# Nanobody replacements against NrdH-redoxin

Target, NrdH-redoxin: MSGESGTLVVYTTTHCSDCRLAKAVLAETGTPYRHVNLDESPEAAATVMALNGGYRSVPTLVFPDGRVLVEPSRRELLEALKTMQRGA

Starting nanobody, numbered sequentially rather than by an antibody scheme: QVKLQESGGGLVQPGGSLRLSCASSVPVSSLNNIGWYRQAPGKQRELVAGIDDRVIIIYADSVKGRFTISRDDAKNTVFLQMNSLTTEDTAVYYCNAEAREGPYYANYWGQGTQVTVSS

Predicted starting complex, target first:
Amino acid sequence: MSGESGTLVVYTTTHCSDCRLAKAVLAETGTPYRHVNLDESPEAAATVMALNGGYRSVPTLVFPDGRVLVEPSRRELLEALKTMQRGA
Amino acid sequence: QVKLQESGGGLVQPGGSLRLSCASSVPVSSLNNIGWYRQAPGKQRELVAGIDDRVIIIYADSVKGRFTISRDDAKNTVFLQMNSLTTEDTAVYYCNAEAREGPYYANYWGQGTQVTVSS
């Protein structure tokens, strides 16, 4: 269990329909998230490239526990969300 | 802080129409990933329609051809025109959007408006 309060971060670019669909899955499951647009942040773009072996891939989702999903399918994202829990 | 408020819900017979409005406390032009979601009793919330980047419009398959999302920047309002309603459209409808907060976008929800389609 993480000792810090954290929020899933979704990295996107402008005009990315796959990014919208990933965010829709988060909304549908009630999962809070922060959204960062790589076209608006060179620092975020560098972060994603470091995570992805130099590629500026979107959507990239970074979970509070450190897991990283790159361009996940709906099924992959739903499975990852099931293992993500908040203390109750 | 962004406030979104839905209105326009109500009771309507099958085949009828409703127009939902989502009023924003900030310019709608400053919002991103504007959308309508709905949640029927006992079901997961689902995306109904969304407008991204002014030109990307997404509809759930179940509403294509019947629902139209639009925005009016002068009125600070997002609309969902719902035609040919069926009982399966009964749900609470929520407005959702993202707003810039420093280096990221934060997500905001309205309180919801009930749509009931019943004979």

All structures and changes in binding described here are computed predictions, and none has been measured.

Round 1. The starting design is the first template. Its replacements are asparagine 33 to tyrosine (CDR1), aspartate 53 to threonine and isoleucine 56 to leucine (CDR2), and asparagine 107 to tryptophan (CDR3). Asn33 contacts target Arg20 and Lys23, the CDR2 pair meets target His15, and Asn107 hydrogen-bonds to target Tyr33. The result is a large predicted loss. No reliable pose emerges, so the cause cannot be located.

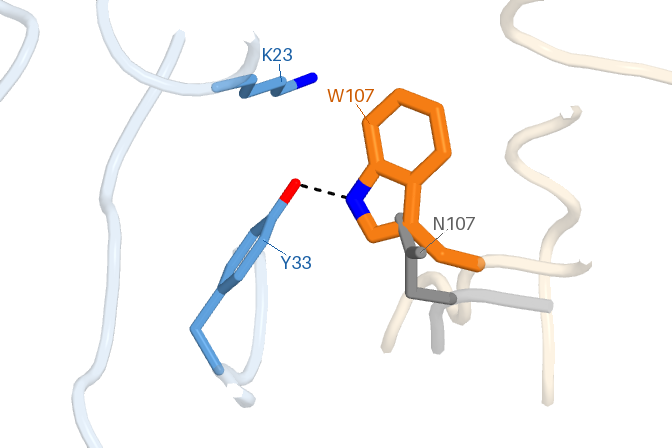
Asparagine 107 to tryptophan, with the old side chain gray, the new one orange, and target Lys23 and Tyr33 blue. Throughout, dashed lines are the polar contacts of just the one model drawn; the text follows the consensus of the predictions, so the two can differ.

Round 2. The binder changes glycine 35 to serine, tyrosine 104 to glutamine, tyrosine 105 to leucine and asparagine 107 to glutamine. Gly35 grazes target Arg20, while the CDR3 residues lie against target Tyr33, Arg34, His35 and Glu40. The calculation strongly disfavors the set. Its placement is uncertain, but removing two aromatic rings plausibly costs packing.

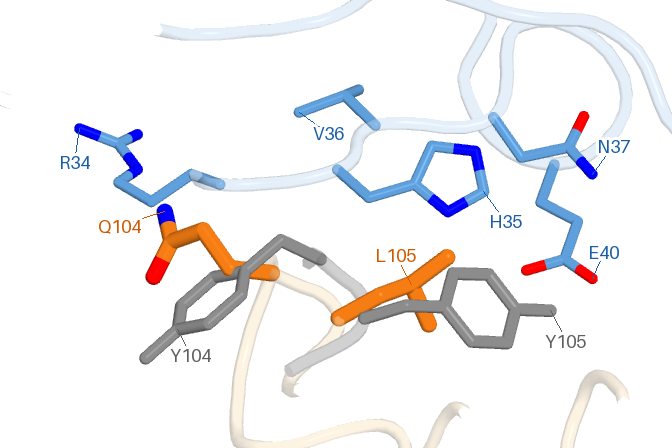
Tyrosine 105 to leucine and tyrosine 104 to glutamine, with target Arg34, His35 and Glu40.

Round 3. Aspartate 53 to tyrosine accompanies tyrosine 105 to glutamine. Asp53 hydrogen-bonds to target His15, and Tyr105 both packs against and hydrogen-bonds to target His35 and Glu40. The variant is predicted to bind far worse. It has no dependable pose, perhaps because two separate contact patches are disturbed together.

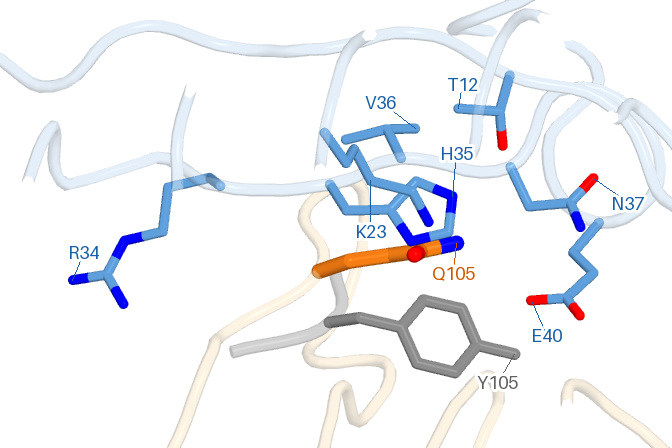
Tyrosine 105 to glutamine, overlaid on the template's pose, with target His35 and Glu40.

Round 4. The replacements are aspartate 52 to phenylalanine, arginine 100 to leucine, tyrosine 105 to methionine and alanine 106 to tyrosine. Asp52 and Arg100 form salt bridges with target Arg20 and Glu40 respectively, Tyr105 meets target His35 and Glu40, and Ala106 has no stable partner. This is computed to be very unfavorable. Without a settled pose, the four effects cannot be separated.

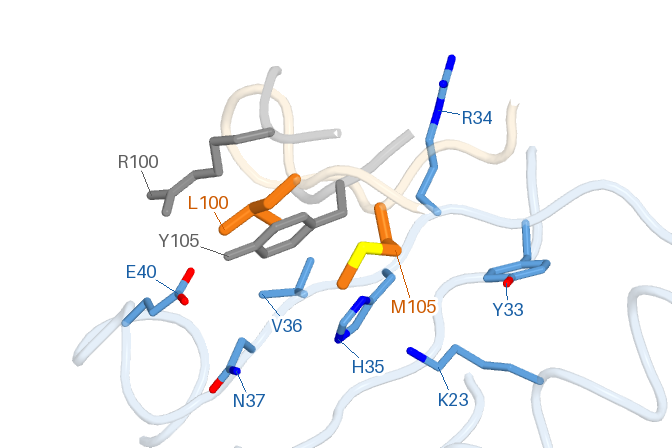
Tyrosine 105 to methionine and arginine 100 to leucine, overlaid on the template's pose, with target His35 and Glu40.

Round 5. Isoleucine 34 to leucine joins aspartate 52 to glutamate, aspartate 53 to asparagine and tyrosine 105 to glycine. The first two positions contact target Arg20, the third target His15, and the last target His35 and Glu40. Predicted binding is much weaker, with no trustworthy pose. Glycine is the most drastic change and a reasonable suspect, since it removes the ring and loosens the backbone.

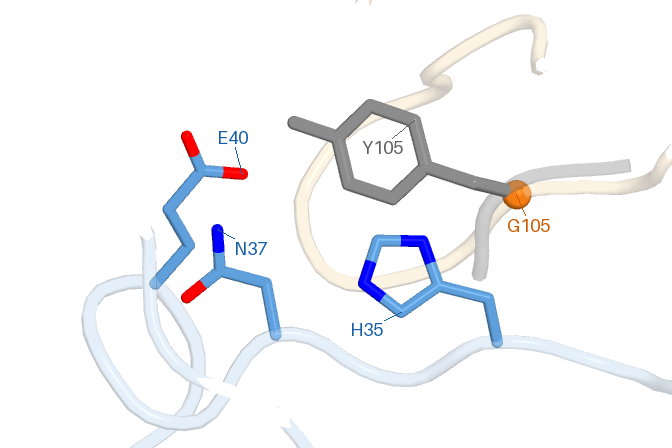
Tyrosine 105 to glycine, with target His35, Asn37 and Glu40.

Round 6. CDR3 takes tyrosine 104 to tryptophan and asparagine 107 to leucine. Tyr104 rests against target Arg34, and Asn107 touches and hydrogen-bonds to target Tyr33. The pair gives a predicted gain and becomes the template. Trp104 keeps the Arg34 contact, and Leu107 lies against Tyr33 without the hydrogen bond. A broader ring may cover arginine better, and leucine suits an aromatic neighbor, though neither effect is isolated.

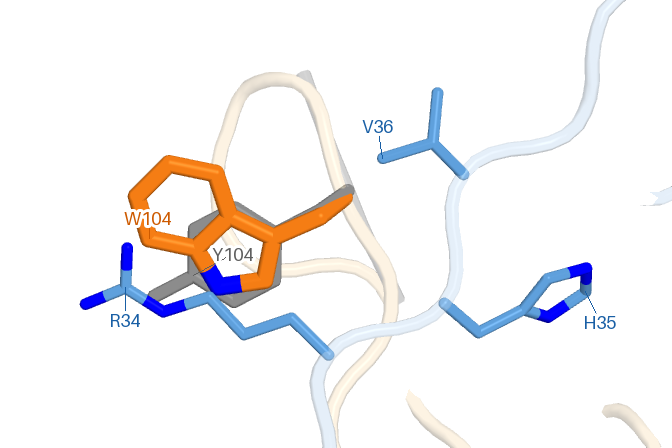
Tyrosine 104 to tryptophan, with target Arg34, His35 and Val36.

Round 7. Isoleucine 56 to valine comes with glutamate 98 to glycine. Ile56 touches target His15, while Glu98 in CDR3 forms a salt bridge with target Lys23 and hydrogen bonds with target Tyr33 and His35. A large predicted loss follows. No pose is reliable, and loss of the carboxylate's polar network seems the likelier cause.

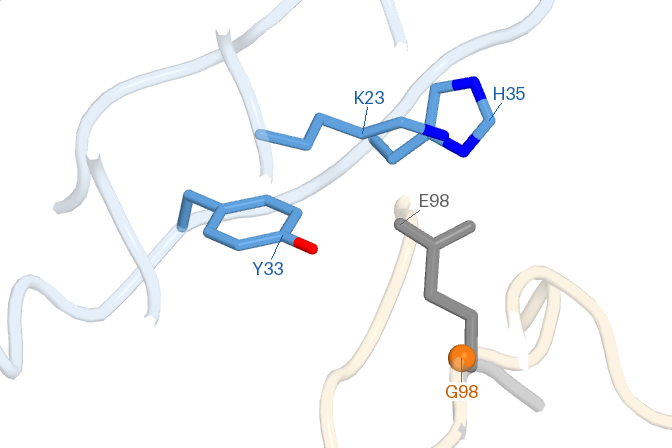
Glutamate 98 to glycine, overlaid on the template's pose, with target Lys23, Tyr33 and His35.

Round 8. Glycine 35 to aspartate and aspartate 52 to asparagine both lie near target Arg20, which Gly35 brushes and Asp52 packs against. The pair is strongly disfavored by the calculation. The binding geometry is unresolved, though binder position 35 may lack room for a side chain.

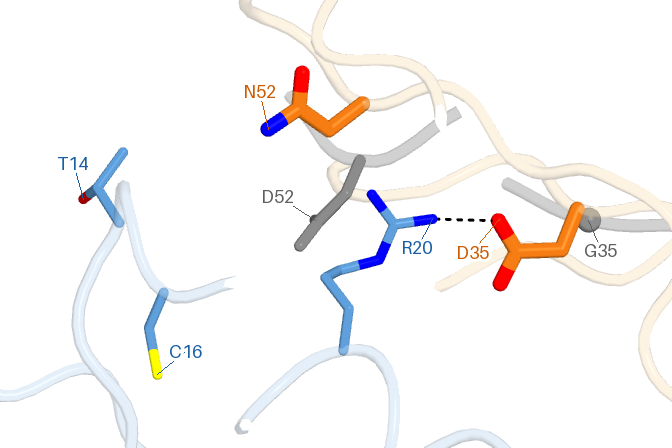
Aspartate 52 to asparagine and glycine 35 to aspartate, with target Thr14, Cys16 and Arg20.

Round 9. The binder takes asparagine 33 to aspartate, isoleucine 34 to methionine, valine 55 to threonine and isoleucine 56 to serine. In the template, Asn33 hydrogen-bonds to target Arg20 and Tyr33, and Ile34 has a backbone hydrogen bond to that arginine. Ile56 and, faintly, Val55 touch target His15. The variant is predicted to bind better and is carried forward. Asp33 forms a salt bridge with target Lys23, Ser56 hydrogen-bonds to target Arg20, and Leu107 reaches target Ala27. Met34 and Thr55 make no lasting contact, and Asp53 loses its bond to the target His15 backbone. The new charge pair may help outweigh these losses.

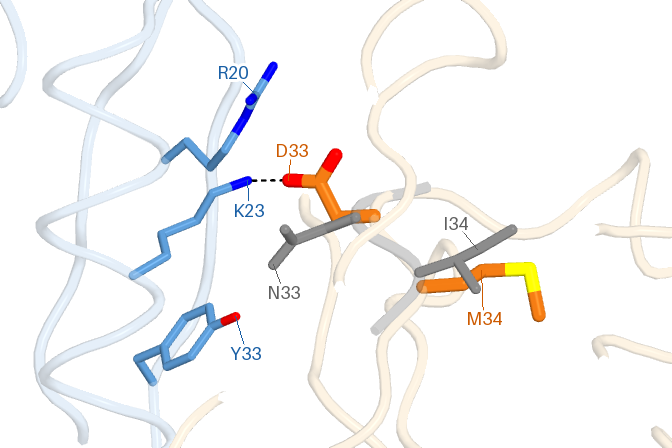
Asparagine 33 to aspartate and isoleucine 34 to methionine, with target Arg20, Lys23 and Tyr33.

Round 10. The replacements are aspartate 33 to asparagine, aspartate 52 to serine, isoleucine 58 to leucine and alanine 106 to serine. Asp33 pairs with target Lys23, Asp52 and Ile58 engage target Arg20, and Ala106 skims target Tyr33. The set is computed to be highly unfavorable. It yields no clear pose, and removing two acids facing basic residues may contribute.

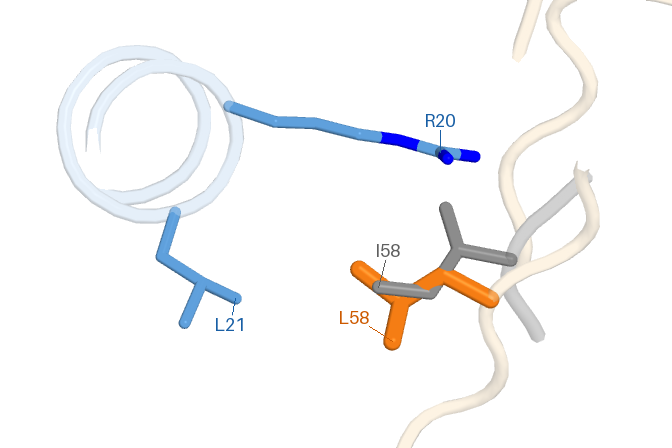
Isoleucine 58 to leucine, with target Arg20 and Leu21.

Round 11. Asparagine 32 to lysine joins aspartate 33 to serine, serine 56 to leucine and tyrosine 105 to phenylalanine. Asn32 grazes target His35, while the other three side chains bond to target Lys23, Arg20 and Glu40 respectively. The variant is predicted to bind much more weakly. Its pose is uncertain, but the lost charge and hydroxyl groups offer a possible explanation.

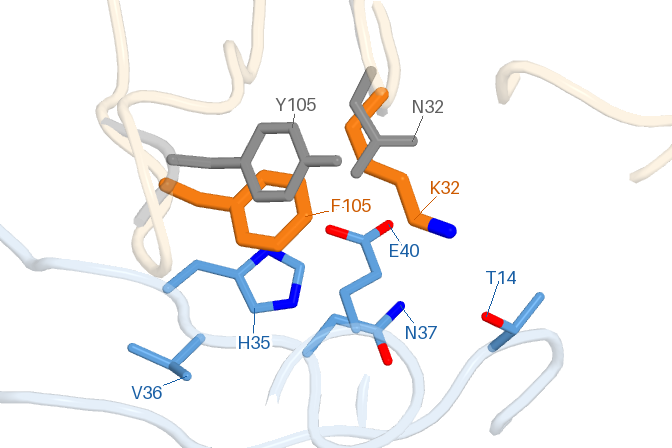
Tyrosine 105 to phenylalanine and asparagine 32 to lysine, overlaid on the template's pose, with target Thr14, His35 and Glu40.

Round 12. Isoleucine 58 to serine is paired with asparagine 96 to arginine. Ile58 lies against target Arg20, and Asn96 just reaches target Ala27. The predicted loss is large. There is no dependable pose to explain it, although a long, positive side chain at 96 could crowd the interface.

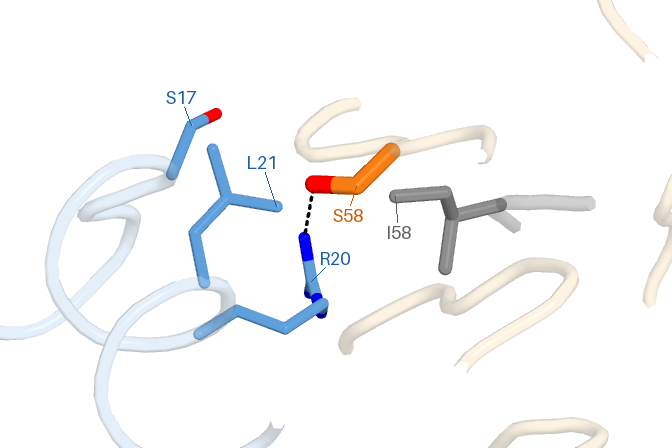
Isoleucine 58 to serine, with target Ser17, Arg20 and Leu21.

Round 13. CDR3 takes glutamate 98 to tyrosine and alanine 106 to methionine. Glu98 links target Lys23, Tyr33 and His35, and Ala106 lightly touches the same tyrosine. The calculation heavily disfavors the pair and finds no settled pose. As in round 7, the missing carboxylate is a likely cause, since tyrosine cannot supply its salt bridge.

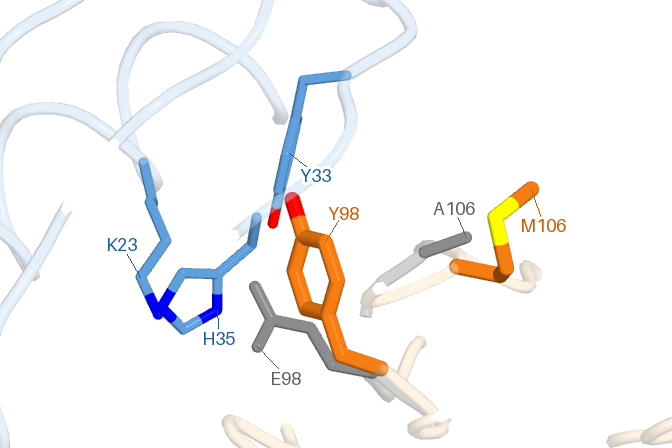
Glutamate 98 to tyrosine and alanine 106 to methionine, overlaid on the template's pose, with target Lys23, Tyr33 and His35.

Round 14. Serine 56 to glutamate accompanies tyrosine 105 to lysine. Ser56 hydrogen-bonds to target Arg20, and Tyr105 sits against target His35 and Glu40. The variant is predicted to bind far worse, with no reliable placement. Both new charges look complementary to the target, which apparently is not enough.

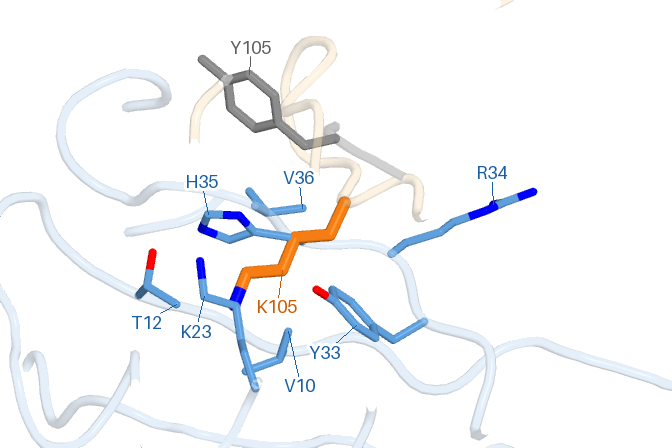
Tyrosine 105 to lysine, overlaid on the template's pose, with target Tyr33, Arg34 and His35.

Round 15. The replacements are aspartate 52 to alanine, serine 56 to glutamine, isoleucine 58 to alanine and arginine 100 to asparagine. The first three positions contact target Arg20, Asp52 through a salt bridge, and Arg100 pairs with target Glu40. The set is computed to be favorable and becomes the template. Ala52 packs against Arg20, while Ala58 and Asn100 have no stable partners. Gln56 touches and hydrogen-bonds to target His15, and Asp53 regains that residue's backbone and meets target Thr14. A better fit to this loop may compensate for the two lost salt bridges, which often contribute little when exposed to water.

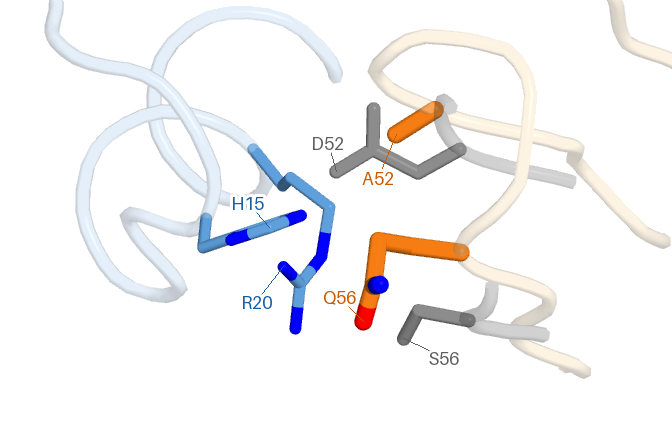
Serine 56 to glutamine and aspartate 52 to alanine, with target His15 and Arg20.

Round 16. The binder takes alanine 52 to tryptophan, tryptophan 104 to glycine, tyrosine 105 to lysine and leucine 107 to valine. On the target, Ala52 touches Arg20, Trp104 covers Arg34, Tyr105 meets His35 and Glu40, and Leu107 spans Ala27 and Tyr33. The outcome is a predicted loss. Trp52 still touches Arg20, Lys105 keeps the His35 contacts and forms a salt bridge with Glu40, and binder Glu101 gains a backbone hydrogen bond to Arg34. However, Gly104 only skims the target and Val107 misses Ala27, so reduced packing probably outweighs the polar additions.

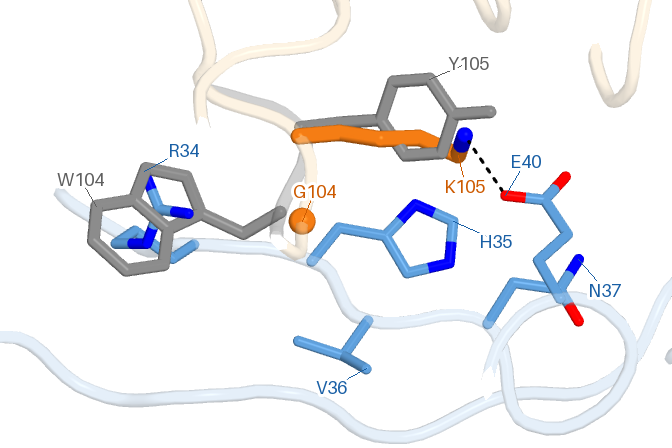
Tyrosine 105 to lysine and tryptophan 104 to glycine, with target Arg34, His35 and Glu40.

Round 17. Asparagine 32 to aspartate comes with threonine 55 to valine. Asn32 brushes target Lys23 and His35, and Thr55 grazes target His15. Predicted binding falls sharply. Neither new residue holds a contact, Ala52 leaves target Arg20, and Asp53 trades target Thr14 and the His15 backbone for other His15 contacts. CDR2 may shift, but the contacts do not explain so large a loss.

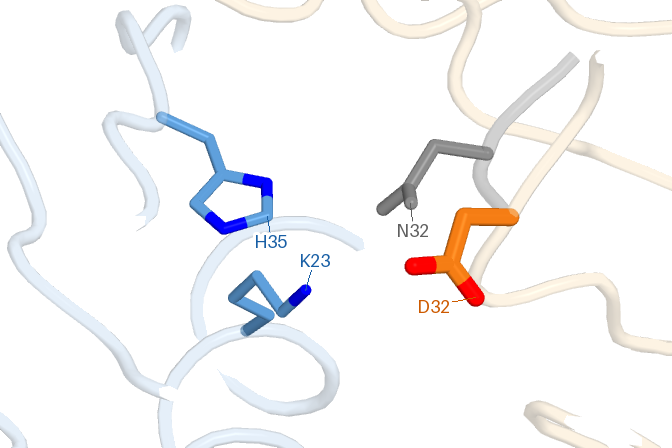
Asparagine 32 to aspartate, with target Lys23 and His35.

Round 18. CDR2 takes aspartate 53 to tryptophan and glutamine 56 to valine. Both old residues hydrogen-bond to target His15, and Asp53 also touches target Thr14. The calculation strongly disfavors the pair. Neither new residue engages the target steadily, although binder Asp33 gains a salt bridge with target Arg20 and binder Ile57 packs against it. These additions apparently cannot replace the polar hold on the His15 loop.

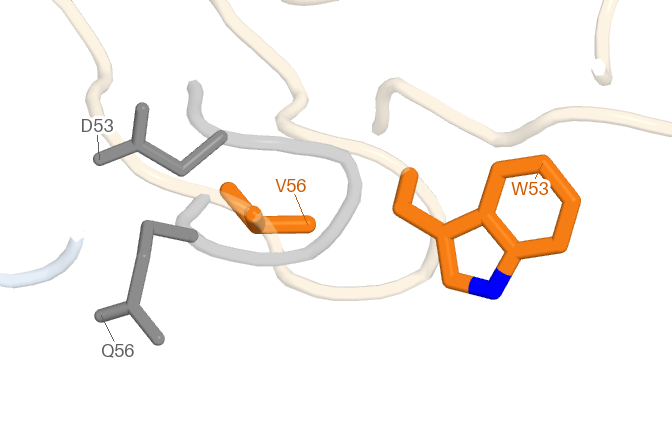
Aspartate 53 to tryptophan and glutamine 56 to valine, with the template overlaid on the new pose and no target residue near enough to draw.

The best design combines rounds 6, 9 and 15 and is predicted to bind far more tightly than the start, with a confidently modelled interface.

Final sequence: QVKLQESGGGLVQPGGSLRLSCASSVPVSSLNDMGWYRQAPGKQRELVAGIADRTQIAYADSVKGRFTISRDDAKNTVFLQMNSLTTEDTAVYYCNAEANEGPWYALYWGQGTQVTVSS

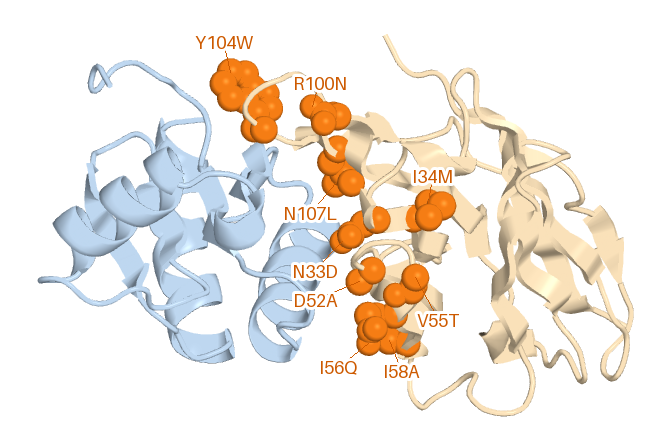
The final complex, with the target pale blue, the binder pale orange, and side chains that differ from the start as orange spheres.

Against this target, the predictions favor acids at binder positions 33 and 98 facing target Lys23, with Glu98 also bonding to target Tyr33 and His35. In CDR3 they favor large packing side chains: Trp104 on target Arg34, Tyr105 on target His35 and Glu40, and Leu107 on target Ala27 and Tyr33. In CDR2 they favor hydrogen-bonding Asp53 and Gln56 at the target His15 loop, while a small Ala52 suffices beside target Arg20. Framework Tyr37, Arg45, Leu47 and Trp109 meet the target helix at Ala27 and Glu28, but are never varied.

Because replacements always come in groups, these preferences are inferences. The predictions argue against removing Glu98 or Tyr105, shrinking the CDR3 packing residues, enlarging binder Gly35, or making both 53 and 56 hydrophobic. They also suggest that an extra salt bridge is a poor trade for close packing or well-placed hydrogen bonds.